The target is a putative LysR-type transcriptional regulator from Shigella, possibly a single domain of it.

Target sequence: MLNSWPLAKDLQVLVEIVHSGSFSAAAATLGQTPAFVTKRIQILENTLATTLLNRSARGVVLTESGQRCYEHALEILTQYQRLVDDVTQIKRARRG

Starting minibinder sequence: SEELMREIERVARDGIDNPRRFRASQEAAGRSADDGDEEAARRFQRELRRKAKRFLELRRLANQ

A model of the two together, with the target as the first chain:
């Protein structure tokens, strides 16, 4: 059983790294430092008690656990987006 | 909009299902990803990056 829950913002950071292929590029996109991004991933890995990313000379690649985490991250972030969309956007039918 | 949310859901599902199928086919063949199929694995990683880009772009549009 996990001691804590992964933060949605750290799942977002993981998806940004997958897109960018590097910690520094992901940091730039997020408006953060590379040190910040590195720390958030380290916290996520500690929370899940597993390594999600390998850093190599060719860049950043997902481990097997990282691929599974990434897939769940897409589902979780999609539901967060649905929450935001439903709560913060004006429903046309109510104002029609 | 609901159309934008449906597109986000579609892209996310594709980004989940495709990797699962790839792993299942490797397991069914009894092969390691390193047994001379490194090029296929690299193409697969590029596809993951492209799908992640699309997912993130759609979320940004939804949050404007």
């Amino acid at each position: 059983m996990l001691n804590s829950w992964p933060l949605a913002k750290d799942l977002q950071v993981l998806v940004e790294i997958v897109h960018s292929g590097s910690f520094s590029a992901a940091a730039a996109t997020l408006g953060q430092t590379p040190a910040f991004v590195t720390k958030r991933i380290q916290i996520l890995e500690n929370t899940l008690a597993t390594t999600l990313l390998n850093r190599s000379a060719r860049g950043v690649v997902l481990t097997e656990s990282g691929q599974r985490c990434y897939e769940h991250a897409l589902e979780i972030l999609t539901q967060y987006q649905r929450l935001v969309d439903d709560v913060t956007q004006i429903k046309r039918a109510r104002r029609g | 909009s609901e159309e934008l949310m449906r597109e986000i859901e579609r892209v996310a599902r594709d980004g989940i299902d495709n990797p699962r199928r790839f792993r299942a086919s490797q397991e069914a063949a009894g092969r390691s990803a390193d047994d001379g199929d490194e090029e296929a694995a690299r193409r697969f990683q590029r596809e993951l990056r492209r799908k992640a880009k699309r997912f993130l772009e759609l979320r940004r549009l939804a949050n404007q």

All structures and binding changes described here are computed predictions, not laboratory measurements.

The substitution A52G, in the binder's second helix, is predicted to weaken binding relative to the starting design. The alanine rests against target V18, H19 and Y70, whereas the mutant cannot be placed reliably. Glycine removes the methyl group and may also loosen the helix. The starting design remains the parent.

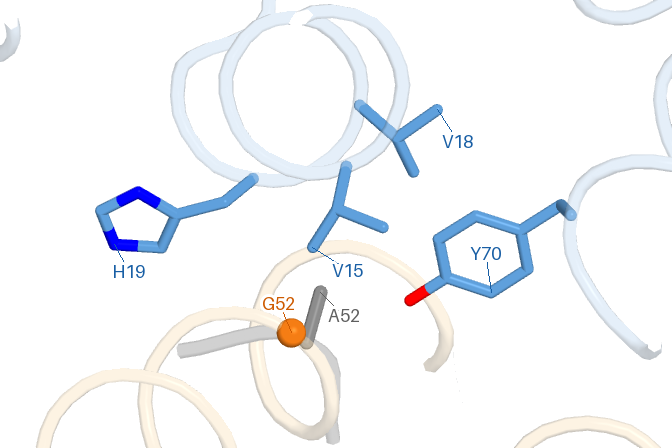
A52G beside target V15, V18, H19 and Y70, with the old side chain in gray, the new in orange and target residues in blue. Only one of the repeated predictions is pictured each time, with dashes for its possible hydrogen bonds; the description keeps to bonds found in a majority of the models.

The second-helix pair Q45N and R59M is a predicted improvement on the parent. Neither residue at position 45 makes steady target contact. R59 hydrogen-bonds to target Q12 and Q81, while methionine lies against L77 and Q81, suggesting that this site accepts a flexible nonpolar chain. Binder L48 also gains contact with target Y70. Neither substitution is tested alone, and both carry forward.

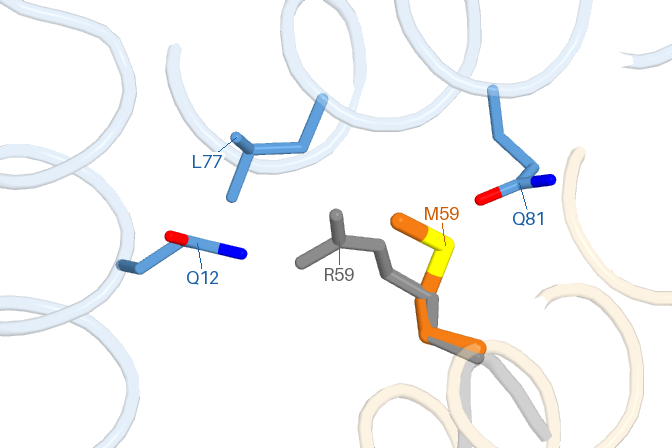
R59M with target Q12, L77 and Q81.

In silico, M5L looks like a large setback. M5, in the first helix, lies across target Q81, R82 and D85; with leucine, no reliable complex emerges. The shorter, branched chain may fail to follow this surface.

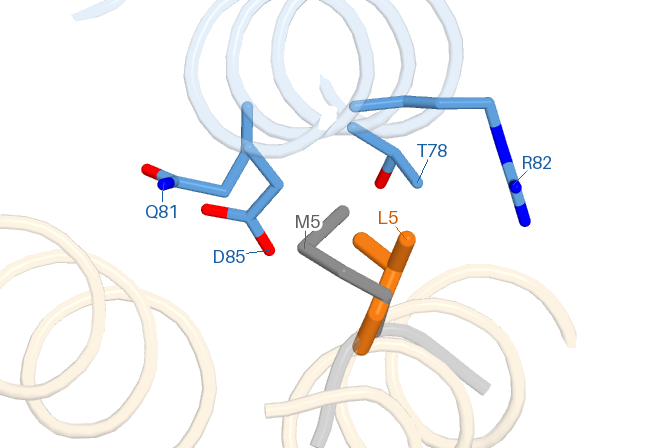
M5L with target T78, Q81, R82 and D85.

With F22K and F55I, much predicted affinity is lost. In the parent, first-helix F22 touches target E64 and Q67, and second-helix F55 covers L74 and L77. The mutant has no dependable pose. Removing two aromatic rings plausibly costs packing, but their shares cannot be separated.

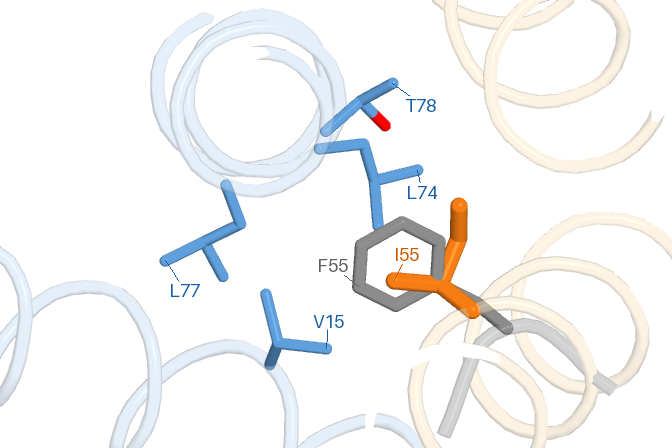
F55I with target V15, L74, L77 and T78.

The F22Y mutant is expected to bind more tightly and becomes the parent. The pose shifts, and tyrosine only grazes target Q67, where phenylalanine contacted both E64 and Q67. Binder E27 also approaches the like-charged target E64. These contacts do not explain the gain.

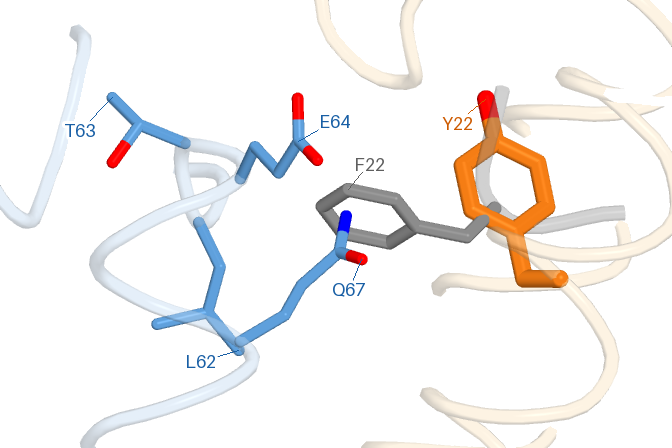
F22Y with target L62, T63, E64 and Q67.

D34R, in the loop between the helices, may make the binder much less potent, according to the prediction. D34 touches target T63 and hydrogen-bonds to the E64 backbone, despite lying near that residue's negative charge. Arginine makes no steady contact, and the pose shifts. The short aspartate's backbone bond may matter more than the charge mismatch.

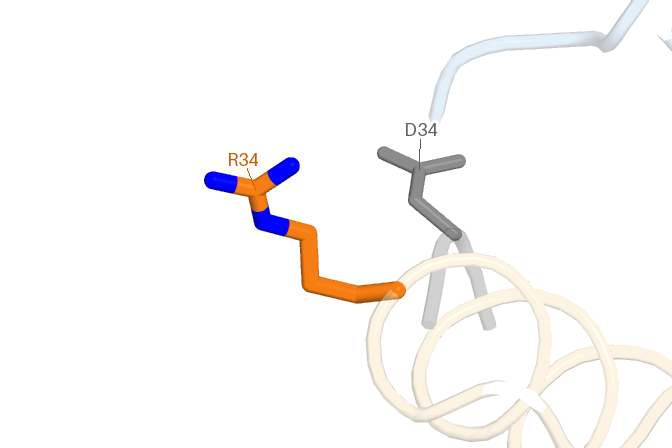
D34R, with the old binder laid onto the new pose and no target residue near enough to draw.

F55Y is a computed regression from the parent. Tyrosine keeps contact with target L74 and adds hydrogen bonds to the T78 side chain and the L74 and T78 backbone, but loses L77. Binder K51 also gains a salt bridge to target E71. The added polar bonds apparently do not repay burying a hydroxyl at this leucine patch.

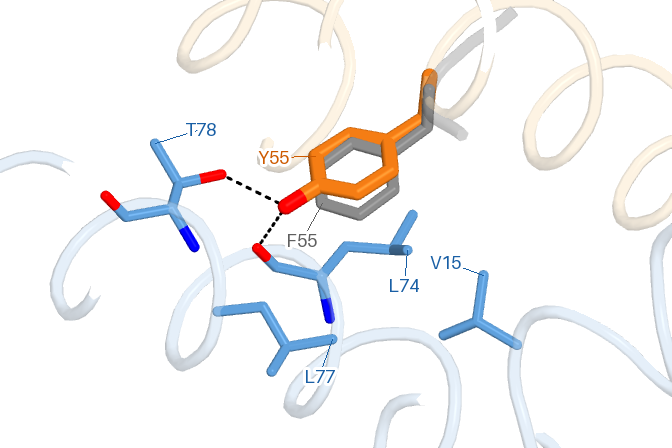
F55Y with target V15, L74, L77 and T78.

When modelled, L48Y with K53E looks like a severe downgrade. In the parent's second helix, L48 fits against target V18, L62 and Y70, and K53 against H19. The mutant cannot be positioned with confidence. Crowding by tyrosine, the charge reversal, or both could be responsible.

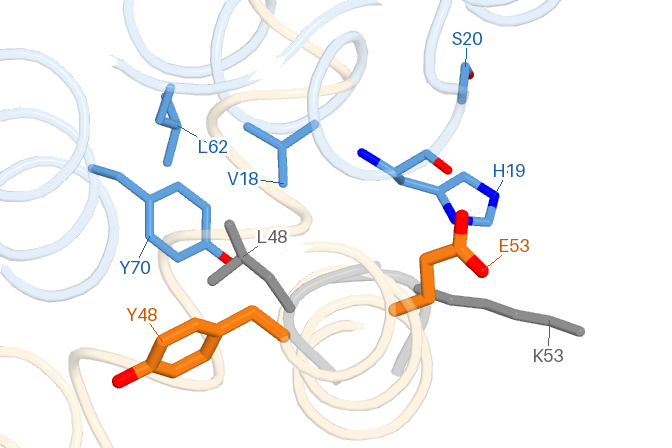
L48Y and K53E, laid onto the earlier pose, with target V18, H19, S20, L62 and Y70.

As a result of P19L, predicted affinity rises, and this mutant becomes the parent. The first-helix proline touches target Q67 and E71; leucine keeps both and reaches Y70, although binder F44 loses target Q67. The longer reach may help, as may the removal of proline's backbone constraint.

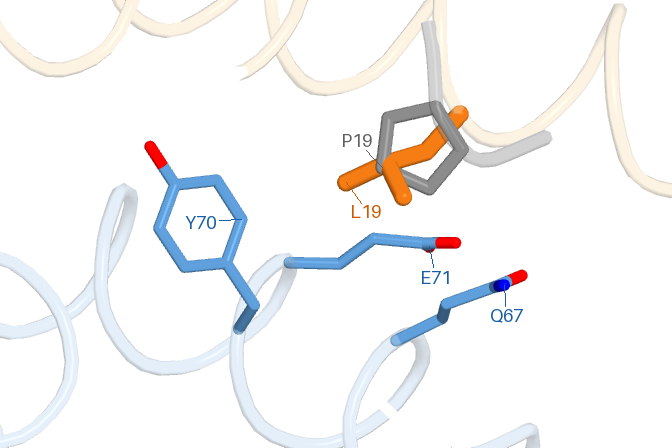
P19L with target Q67, Y70 and E71.

The mutant carrying E2W and M5R is expected to bind more loosely than the parent. At the start of the first helix, E2 forms a salt bridge with target R82, whereas tryptophan finds no steady partner. R5 pairs with target D86, but gives up methionine's contacts with Q81 and D85 and brings a positive charge against R82. Both changes plausibly suit that arginine poorly.

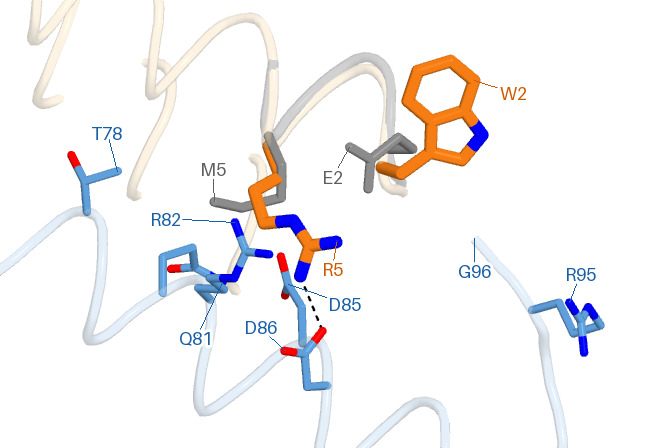
M5R and E2W with target T78, Q81, R82, D85, D86, R95 and G96.

A52S is predicted to render the binder less potent. Serine keeps alanine's contact with target H19 and adds hydrogen bonds to Y70 and the V15 backbone. Like glycine, however, it favors a helix less than alanine does and lacks a plain methyl side chain, which may explain both results.

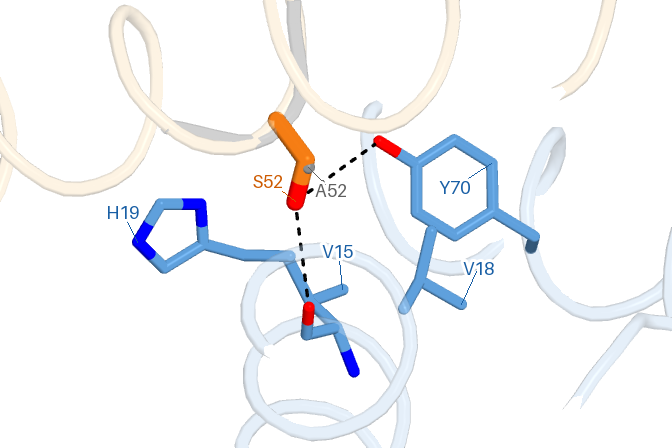
A52S with target V15, V18, H19 and Y70.

I8M, in the first helix, is a modelled step back from the parent. Isoleucine sits on target T78, while methionine reaches to Q81. Binder M59 meanwhile leaves target L77 and Q81 for Q12, suggesting that the longer chain displaces a useful neighbor.

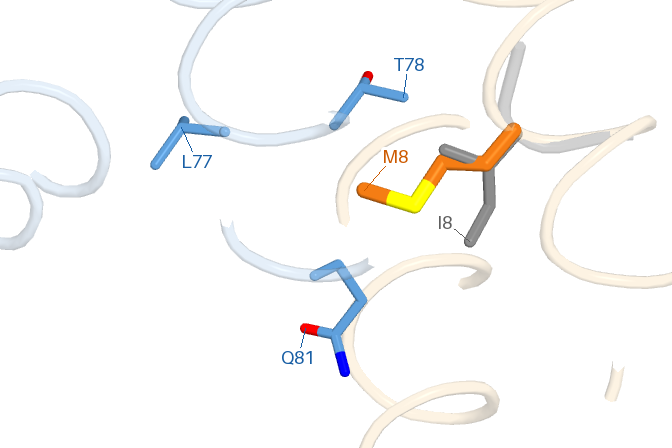
I8M with target L77, T78 and Q81.

In silico, E3S appears to make little difference, and the parent is retained. Neither glutamate nor serine at this first-helix position contacts the target steadily, consistent with a tolerant site.

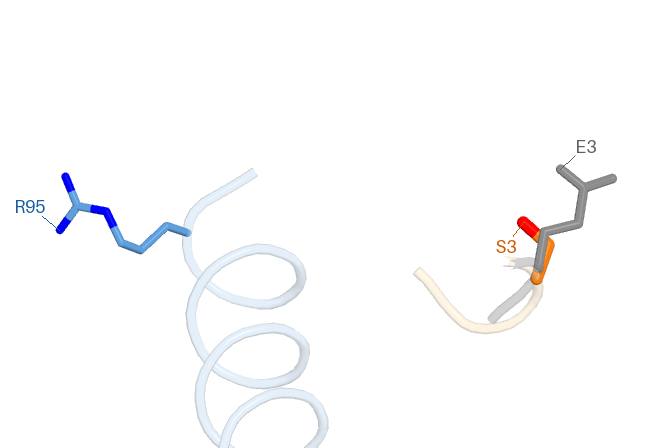
E3S with target R95.

With G15S and A33P, predicted affinity increases, and both carry forward. First-helix G15 lightly brushes target L74, and serine brushes Y70 as well. Loop position 33 makes no steady contact before or after. Such small contact changes explain little; replacing glycine in a helix and adding proline to a loop could each stiffen the binder.

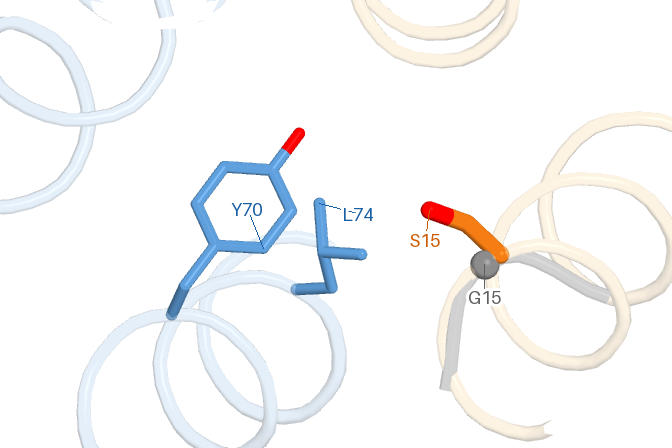
G15S with target Y70 and L74.

The mutant with E2V and I16P is expected to bind far more loosely. Valine forfeits the salt bridge to target R82, and proline loses isoleucine's contacts with E71, L74 and E75. Nearby, binder R20 loses its salt bridge to target E71. Proline may also distort the first helix, though its effect is not isolated.

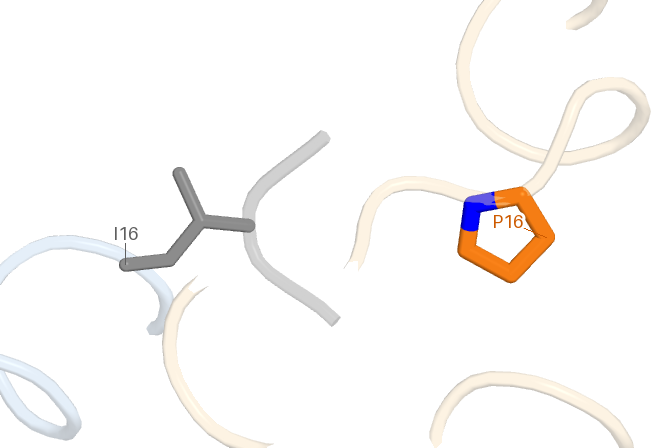
I16P, with the old binder laid onto the new pose and no target residue near enough to draw.

L19N with R49Q is predicted to leave potency about equal, so the parent stays. Asparagine only skims target Q67, Y70 and E71, against which leucine rests. In the second helix, glutamine keeps contact with target H19 but loses arginine's hydrogen bonds to the H19 and S20 backbone. A new hydrogen bond from binder R23 to target Q67 may compensate, or the earlier gain at position 19 may owe more to removing proline than to leucine itself.

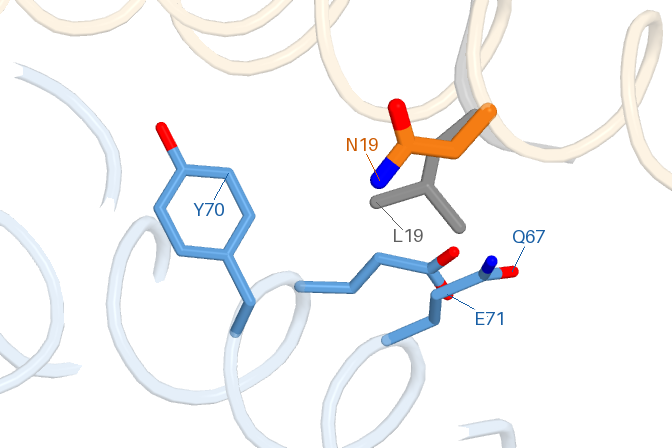
L19N with target Q67, Y70 and E71.

The loop substitution G36P is a computed improvement and gives the new parent. Glycine has no steady target contact, whereas proline just reaches target R58, and binder P33 now settles against target E64. A more rigid loop may hold this region in place.

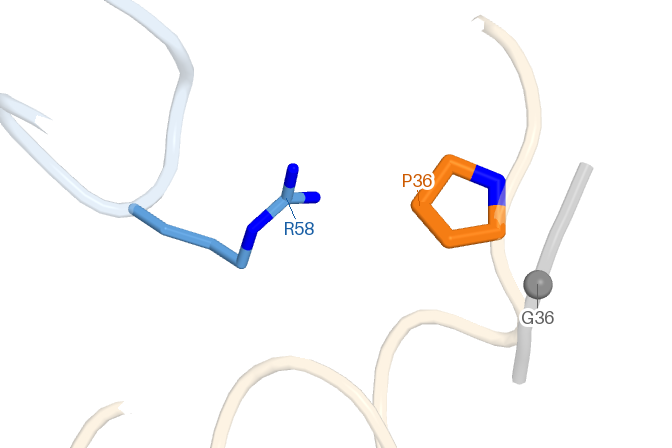
G36P with target R58.

When modelled, L56F with N63L looks markedly worse. In the second helix, L56 fits against target V15, E16 and H19; phenylalanine trades H19 for Q12. N63 hydrogen-bonds to target Q81, which leucine can only brush. Either the bulkier ring or the missing bond could account for the loss.

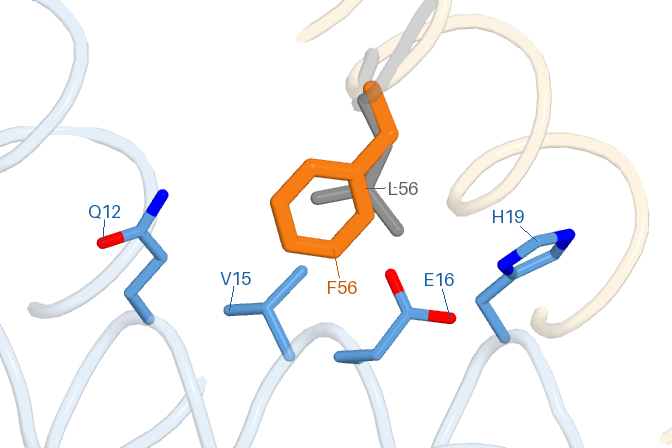
L56F with target Q12, V15, E16 and H19.

As a result of Y22E, predicted affinity falls sharply. Tyrosine makes only slight contact with target Q67, yet the mutant yields no reliable pose. The ring may support the binder's own structure, or glutamate may be repelled by target E64; the contacts do not settle this.

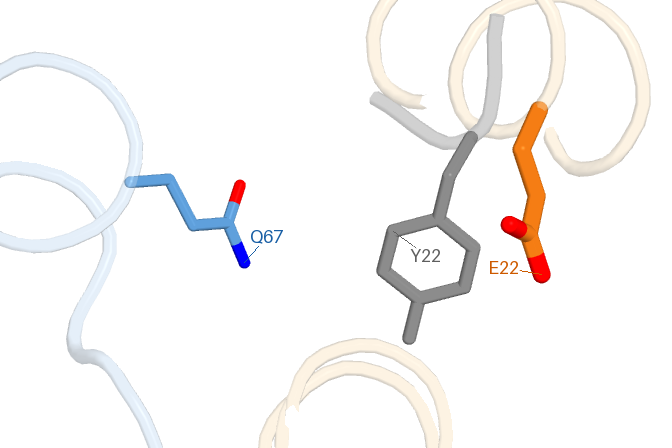
Y22E, laid onto the earlier pose, with target Q67.

The best design carries G15S, P19L, F22Y, A33P, G36P, Q45N and R59M. It is predicted to bind far better than the starting design, with a confidently modelled interface.

Final sequence: SEELMREIERVARDSIDNLRRYRASQEAAGRSPDDPDEEAARRFNRELRRKAKRFLELMRLANQ

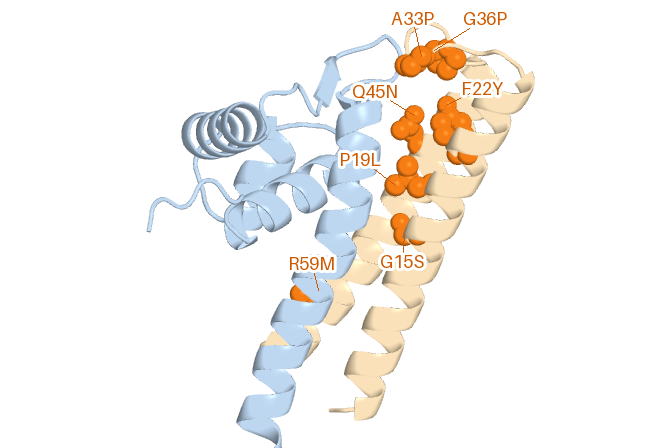
The final complex, with the target in pale blue, the binder in pale orange and side chains that differ from the start as orange spheres.

The predictions favor closely fitting nonpolar side chains along the target's helices. In the binder's second helix, these are leucine at 48 against target V18 and Y70, alanine at 52 against H19, phenylalanine at 55 over L74 and L77, leucine at 56 against V15, E16 and H19, and methionine at 59 against L77 and Q81. In the first helix, they are methionine at 5 across target Q81, R82 and D85, isoleucine at 8 on T78, and isoleucine at 16 against E71, L74 and E75. Support for positions 16, 48, 56 and 59 comes only from paired substitutions.

Polar partners complete the modelled interface: binder E2 and E9 pair with target R82, binder R20 and R23 with target E71, binder E38 with target R58, and binder N63 with target Q81. The predictions also favor tyrosine at binder position 22, leucine over proline at 19, and a loop with aspartate at 34 and proline at 36. They disfavor charge at 22, glycine at 52, and even conservative swaps at 5 and 8. Hydroxyls at 52 and 55 are also best avoided, since both add hydrogen bonds yet weaken predicted binding.